# Fitting a nanobody to the helical face of a bacterial transcriptional regulator

The site on this bacterial transcriptional regulator posed a mixed chemical problem. Its helices presented leucines, which favor burial, beside glutamates, glutamines and histidines, which pay for losing water unless they find hydrogen-bond partners. A binder had to cover the first kind of surface while satisfying the second.

Target sequence: MTTRTENVFSIAEKVLGCKWMLQILHHISKNVNRPSALERAIPGLTTKVLNERLRTLLRFGILEKNSFRESPPRVEYRLTRFGRRLVSILEQLEALQHEIARSNSEQRRSS

Starting nanobody: QVQLQESGGGLVAAGGSLRLSCAASGNSFSNYWVGWYRQAPGKERELVASIGVLGVTYYADSVKGRFTISRDNAKNTVYLAMASLKPEDTAVYYCAAPRYRSRGGRLSDPEAYDYWGQGTQVTVSS

Folding the sequences together gives this model.
């Protein structure tokens, strides 16, 4: 069970408004779920910024963290049920934007 | 700033395949929606395919099922795999991306894009 302090609209606003959030969620949804792997998958993302984003996503209840007692310690992140539903909604928004873009492009061709 | 460079164009027989690449230098490509456009002689530039930050794709009806757009954020590169090529696919192909702080606008609107490649020619012989 995840605990959240903000409503879904505030969460969506911060996810859409913060650099790197969508890319991190995308890669985690594709099982790129360790911090070092995320850094390699997303050039320009520094360790400091990644950790800040992951902490925020944990606080929102979008991610959960699994820590393995190894040397060095291994950490993995996974989408929660809420997180998967949120990502699905965001993907639908992206698809809708592409649909609007296609329709307008066809109209501009006639002009 | 981001600089875009297309590659992979060429002459190919009808029914053949090509893979175009759009490599970015400078800032990370992963923050951008990326579109592939094409322009045939005497025609307006048209959106062929696009890929969003979350990996959601769009294809023009004329290429659906034949073209595949993909991205590799680690290499700062977006690809357009083209199969079953037809003479009407002959055009200069451009990749484009809006800047992170663009004024908004539609993905199909060329004015919404701040970064364009120089283009790569694709010629499909009948």
């Amino acid at each position: 069970m995840t605990t959240r302090t903000e409503n879904v609209f505030s969460i969506a606003e911060k996810v859409l408004g913060c650099k790197w959030m969508l890319q991190i969620l995308h890669h985690i949804s594709k099982n790129v779920n360790r911090p070092s792997a995320l850094e390699r998958a997303i050039p320009g993302l520094t360790t400091k910024v990644l950790n800040e984003r992951l902490r925020t996503l944990l606080r929102f209840g979008i991610l959960e963290k699994n820590s393995f007692r190894e040397s060095p310690p291994r950490v993995e992140y996974r989408l929660t049920r809420f997180g998967r539903r949120l990502v699905s909604i965001l993907e639908q928004l992206e698809a809708l934007q592409h649909e609007i873009a296609r329709s307008n492009s066809e109209q501009r061709r006639s002009s | 700033q981001v600089q875009l460079q297309e590659s992979g164009g060429g002459l190919v027989a009808a029914g053949g395949s090509l893979r175009l690449s759009c490599a970015a230098s400078g800032n990370s490509f992963s923050n951008y929606w990326v579109g592939w456009y094409r322009q045939a002689p005497g025609k307006e530039r048209e959106l062929v395919a696009s890929i969003g930050v979350l990996g959601v794709t769009y294809y023009a009806d004329s290429v659906k099922g034949r073209f595949t757009i993909s991205r590799d954020n680690a290499k700062n590169t977006v690809y357009l795999a083209m199969a079953s090529l037809k003479p009407e696919d002959t055009a200069v192909y451009y990749c484009a991306a809006p800047r992170y702080r663009s004024r908004g606008g539609r993905l199909s609107d060329p004015e919404a894009y701040d970064y364009w490649g120089q283009g790569t020619q694709v010629t499909v012989s009948s």

All structures and outcomes here were computed, and none was measured in an assay. Numbering is sequential along each chain and follows no antibody scheme. Every change was made in the binder, on the best design so far, called the reference.

In the starting model, CDR2 residues V53, L54 and V56 lay around target E94. CDR1 reached target W20 and Q23, while CDR3 met target Q97 and the stretch beyond it.

## Trial 1: G52D and D109A

With G52D and D109A, the nanobody was predicted to bind worse. G52 had only grazed target E94 and H98, and D109 had formed a salt bridge with target R108. The variant could not be placed reliably. A new carboxylate beside E94 may have been repelled, although the removal of the salt bridge could also have mattered.

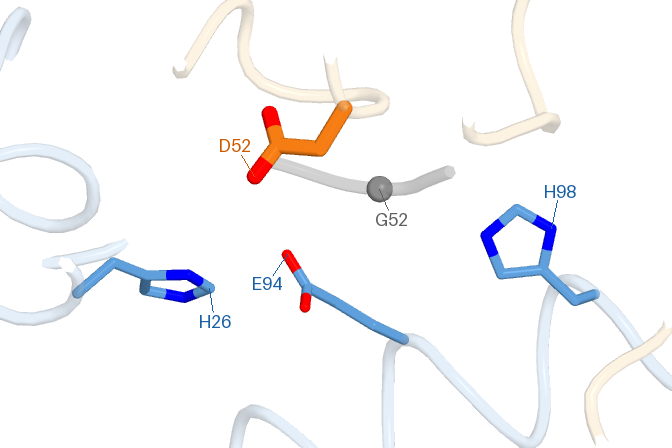
G52D is shown with target H26, E94 and H98, with the old side chain in gray, the new one in orange and target residues in blue. Throughout, dashed lines are the polar contacts of just the one model drawn; the description keeps to bonds found in a majority of the models.

## Trial 2: S28F, S30Y and G55L

The combination of S28F, S30Y and G55L ranked lower. S28 had rested on target W20 and hydrogen-bonded to the target P43 backbone, the S30 backbone had bonded to target Q23, and G55 had skirted target H26 and E94. No dependable arrangement emerged, perhaps because large side chains crowded places occupied by small ones.

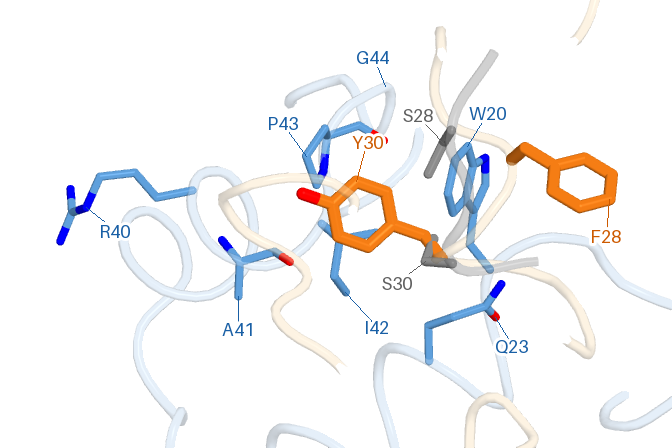
S30Y and S28F, laid onto the earlier pose, appear near target W20, Q23 and P43.

## Trial 3: L54M, Y58F and R106N

L54M, Y58F and R106N left predicted binding essentially unchanged. M54 kept the leucine's backbone bonds to target H26 and E94, but exchanged packing on target L90 for H26. F58 still lay against target H98 and R102, though without a hydroxyl it lost the bond to R102. N106 settled on target A101, while binder V56 lost its backbone bond to H98. Gains and losses may have cancelled.

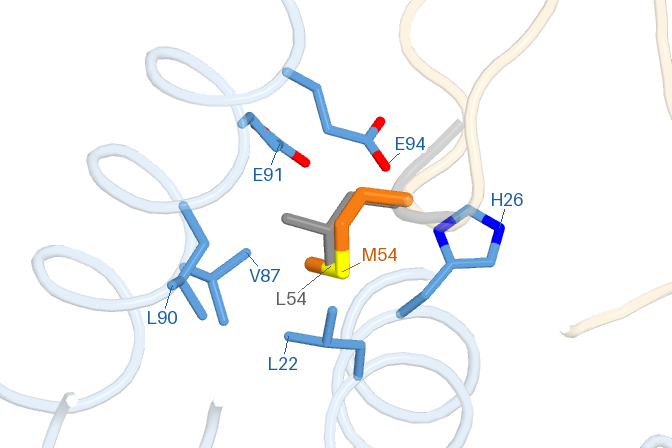
L54M is drawn among target L22, H26, V87, L90, E91 and E94.

## Trial 4: S28M, S50Y and L54Y

Predicted binding was reduced by S28M, S50Y and L54Y, and the complex became uncertain. S28 and S50 had offered small hydroxyl groups to the target P43 backbone and target H98, respectively. L54 had nestled among target L22, L90, E91 and E94. Rigid tyrosine rings may have been too bulky, but no change was isolated.

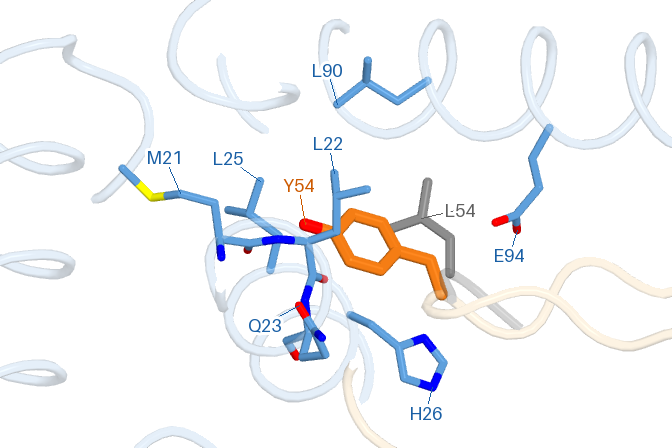
L54Y, laid onto the earlier pose, is shown with target residues including L22, H26, L90 and E94.

## Trial 5: S50N, L54M and R106N

The variant carrying S50N, L54M and R106N was predicted to bind better and became the reference. N50 preserved the hydrogen bond to target H98. M54 added target H26 to all the leucine's packing partners, plausibly because its flexible chain adapted to the site. N106 only brushed target I100, and binder D61 lost its salt bridge with target R102. Since trial 3 shared L54M and R106N, the advantage over it lay in gaining N50, keeping Y58, or both.

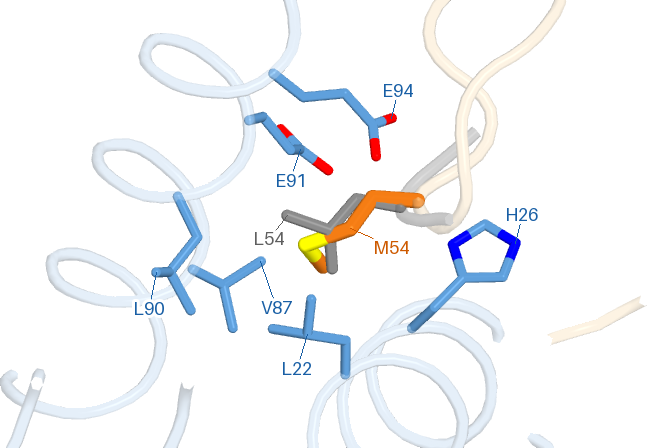
L54M is shown against target L22, H26, V87, L90, E91 and E94.

## Trial 6: W33Y and G104S

W33Y with G104S ranked far lower. The indole of W33 in CDR1 had covered target E94, Q97 and H98, while G104 in CDR3 had passed lightly by target Q97 and I100. The variant found no convincing position. Tyrosine may have covered too little surface, or serine may have restricted the loop.

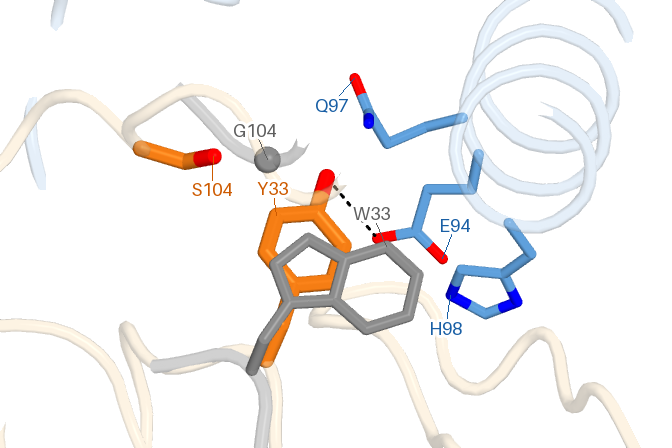
W33Y and G104S are drawn with target E94, Q97 and H98.

## Trial 7: S28T, Y58F and L107R

After S28T, Y58F and L107R, the binder was predicted to bind more weakly. In the reference, S28 bonded to the target P43 backbone, Y58 leaned on target H98, and L107 lay against target Q97. The new interface could not be modelled with confidence, and the old contacts did not explain the decline.

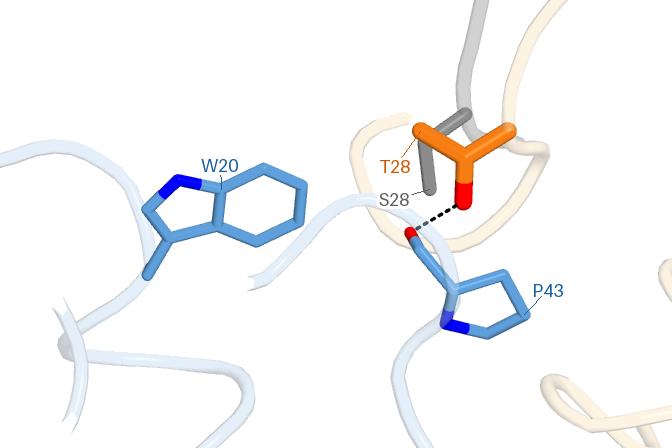
S28T appears beside target W20 and P43.

## Trial 8: Y58F, P98A and L107R

Predicted binding improved with Y58F, P98A and L107R, and all were carried forward. F58 stayed on target H98, and R107 on target Q97, since arginine's long aliphatic stem can pack much as leucine does. Binder position 98 made no lasting contact as either residue. Elsewhere, binder N73, Y100 and N106 gained packing on target H27, L22 and H98, respectively. Removing the proline may have let CDR3 settle differently, although the omission of S28T also distinguished this variant from trial 7.

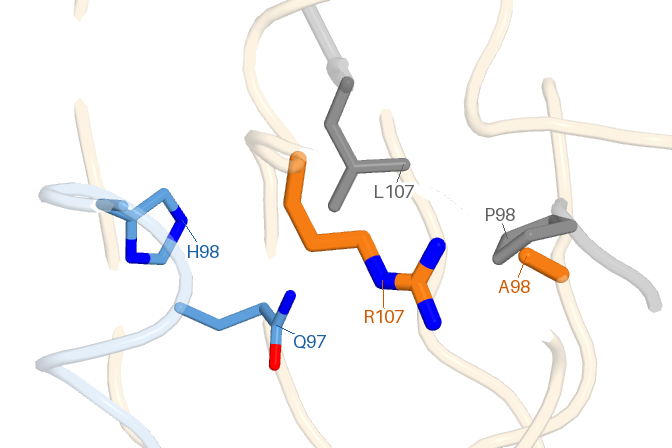
L107R and P98A are shown with target Q97 and H98, with the old binder laid onto the new pose.

## Trial 9: W33Y, N106K and D109W

W33Y, N106K and D109W were together predicted to bind far worse, with no trustworthy pose. W33 had spanned target E94, Q97 and H98, and D109 had touched target R102. N106 had by now formed hydrogen bonds to the backbone of target H98 and I100, which a long lysine would be unlikely to reproduce. The recurrence of W33Y in a steep decline suggested, without proving, that the indole mattered.

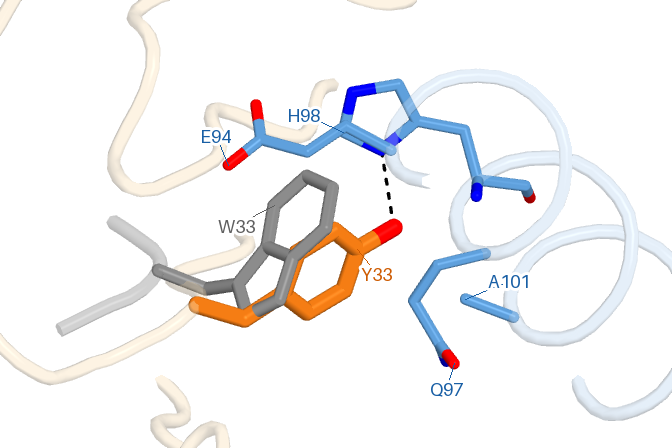
W33Y is drawn with target E94, Q97, H98 and A101.

## Trial 10: N31Q, N50Y and N106F

Introducing N31Q, N50Y and N106F sharply reduced predicted binding. N31 had bonded to target Q23, N50 to target H98, and N106 to the target backbone at H98 and I100. The variant's placement was unresolved. Glutamine and tyrosine move their polar groups farther out and phenylalanine has none, so any of these bonds could have been disrupted.

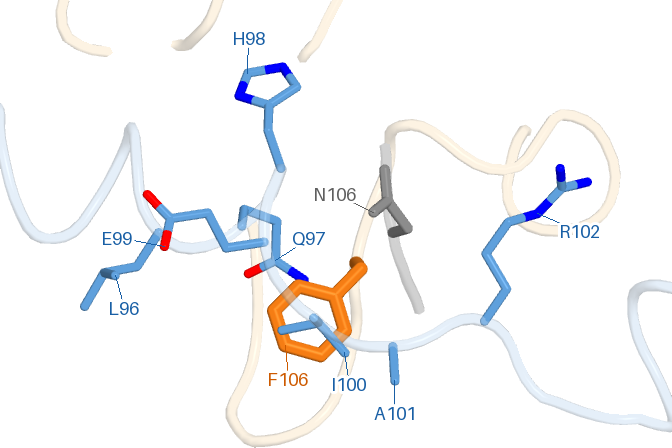
N106F, laid onto the earlier pose, is shown with target L96 through R102.

## Trial 11: G55L, G105I and R107K

The set G55L, G105I and R107K ranked much lower and gave no reliable complex. The backbones of G55 and G105 had bonded to target E94 and Q97, respectively, and R107 had packed against Q97. Glycine permits close approach and unusual turns, which branched side chains probably hindered. The lysine's part could not be separated.

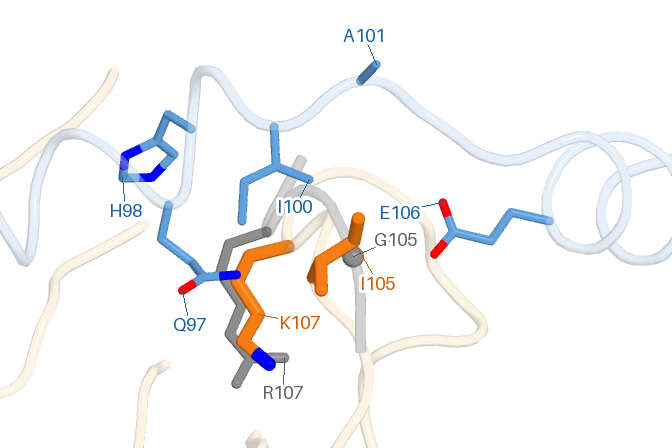
G105I and R107K, laid onto the earlier pose, appear with target residues including Q97, H98 and I100.

## Trial 12: N50S, M54L and D109S

With N50S, M54L and D109S, predicted binding was weaker. S50 still bonded to target H98 but no longer packed on it, and S109 let go of target R102. L54 retained the methionine's contacts and added target L90. The pose shifted, and although CDR2 gained contacts, binder R101 lost its bond to the target L16 backbone and G105 its bond to target Q97. The loosening of CDR3 may have outweighed those gains.

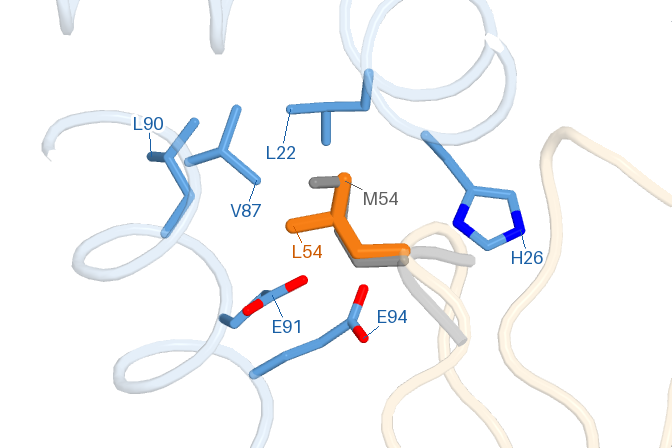
M54L is drawn with target L22, H26, V87, L90, E91 and E94.

## Trial 13: M54L and E111D

The pair M54L and E111D was predicted to bind far more weakly. L54 traded packing on target H26 for L90, and neither acid at position 111 held a steady contact. Binder V56 regained a backbone bond to target H98, but N106 lost its packing there and its bonds to the H98 and I100 backbone. That loss was a plausible cause, though either change could have triggered it.

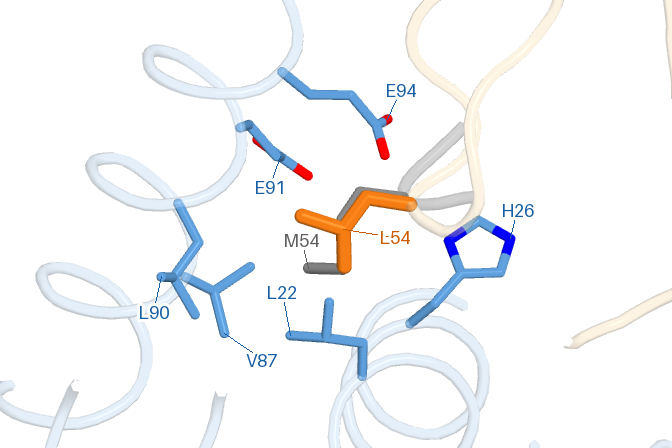
M54L is shown amid target L22, H26, V87, L90, E91 and E94.

## Trial 14: S28T and D109R

S28T and D109R ranked higher and entered the reference. T28 lost the serine's bond to the target P43 backbone and merely grazed that residue and target W20. R109 packed on target R102, as the aspartate had, while bringing like charges together. Binder N73 and N106 also lost some packing. Arginines can stack despite their charge, but these contacts did not account for the improvement.

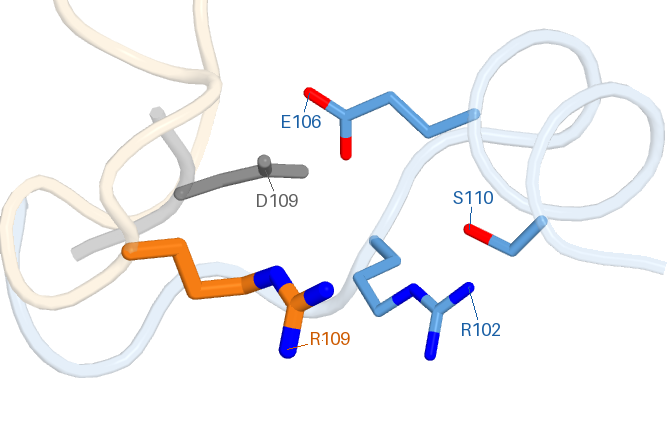
D109R is drawn with target R102, E106 and S110.

## Trial 15: F58P, R109Y and A112S

Predicted binding rose with F58P, R109Y and A112S, all of which were kept. P58 remained against target H98, so that contact did not require an aromatic ring. Y109 packed on target R102 without the charge repulsion, possibly aided by a cation–π interaction. Position 112 stayed clear of the target. Binder V53 gained packing on target L22, and N106 and R107 formed backbone-to-backbone bonds with target A101 and Q97, respectively, suggesting a better-seated CDR3.

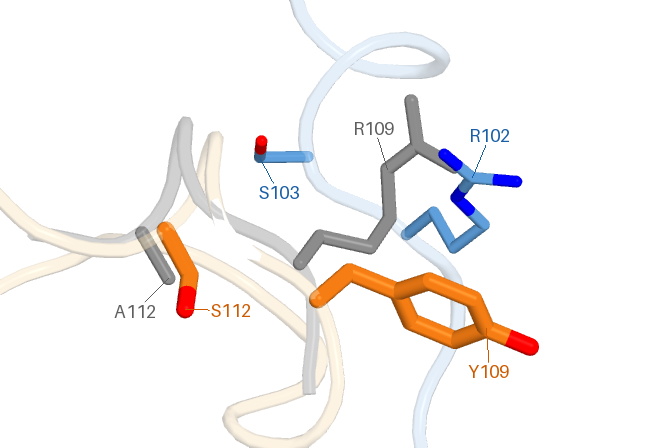
R109Y and A112S are shown with target R102 and S103.

## Trial 16: V53L, V56L and R107K

V53L, V56L and R107K greatly reduced predicted binding and left the pose undetermined. V53 had fitted against target L22 and Q23, and V56 against target E91, E94 and A95, both with backbone bonds to E94. Longer leucines may have pushed CDR2 away. R107K, at the contact with target Q97, accompanied a large decline as in trial 11, but again was not isolated.

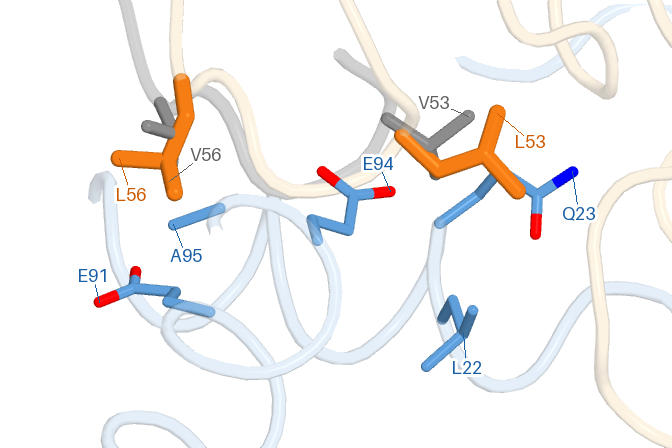
V56L and V53L are drawn with target L22, Q23, E91, E94 and A95.

## What this target wants from a binder

The best design came from trial 15. It ranked far above the start, had a confidently modelled interface, and carried S28T, S50N, L54M, Y58P, P98A, R106N, L107R, D109Y and A112S.

Final nanobody: QVQLQESGGGLVAAGGSLRLSCAASGNTFSNYWVGWYRQAPGKERELVANIGVMGVTPYADSVKGRFTISRDNAKNTVYLAMASLKPEDTAVYYCAAARYRSRGGNRSYPESYDYWGQGTQVTVSS

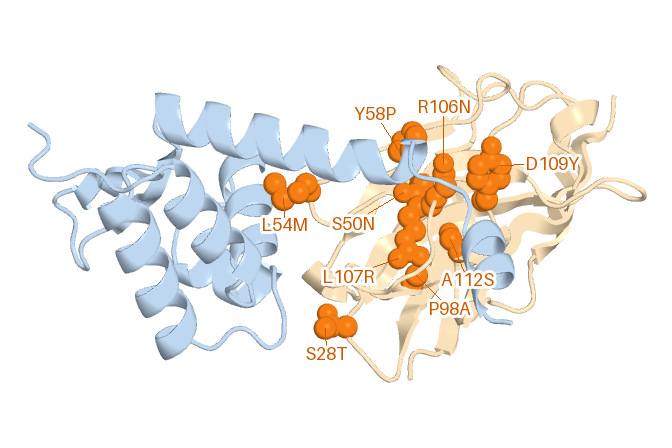
The final complex is shown with the target in pale blue, the binder in pale orange and the side chains that differ from the start as orange spheres.

The predictions favored a compact CDR2 whose backbone, from positions 53 to 56, bonded to target E94. That meant valines at 53 and 56, glycine at 55, and a flexible methionine at 54 against target L22, H26 and L90. Binder W33 supplied a broad ring over target E94 and Q97, Y100 both packed on and bonded to E94, and N50 offered a short polar group to target H98.

In CDR3, the predictions favored close hydrogen bonding along target Q97 to A101, through G105, the amide and backbone of N106, and the backbone of R107. Target R102 was met by the ring of Y109 and a salt bridge from E111.

The designs that ranked lower suggested avoiding bulk at positions 53, 55, 56 and 105, an acid at 52, tyrosine at 33 or 50, and the replacement of N106 or R107. Because changes always came in groups, these preferences remain inferences about predicted binding.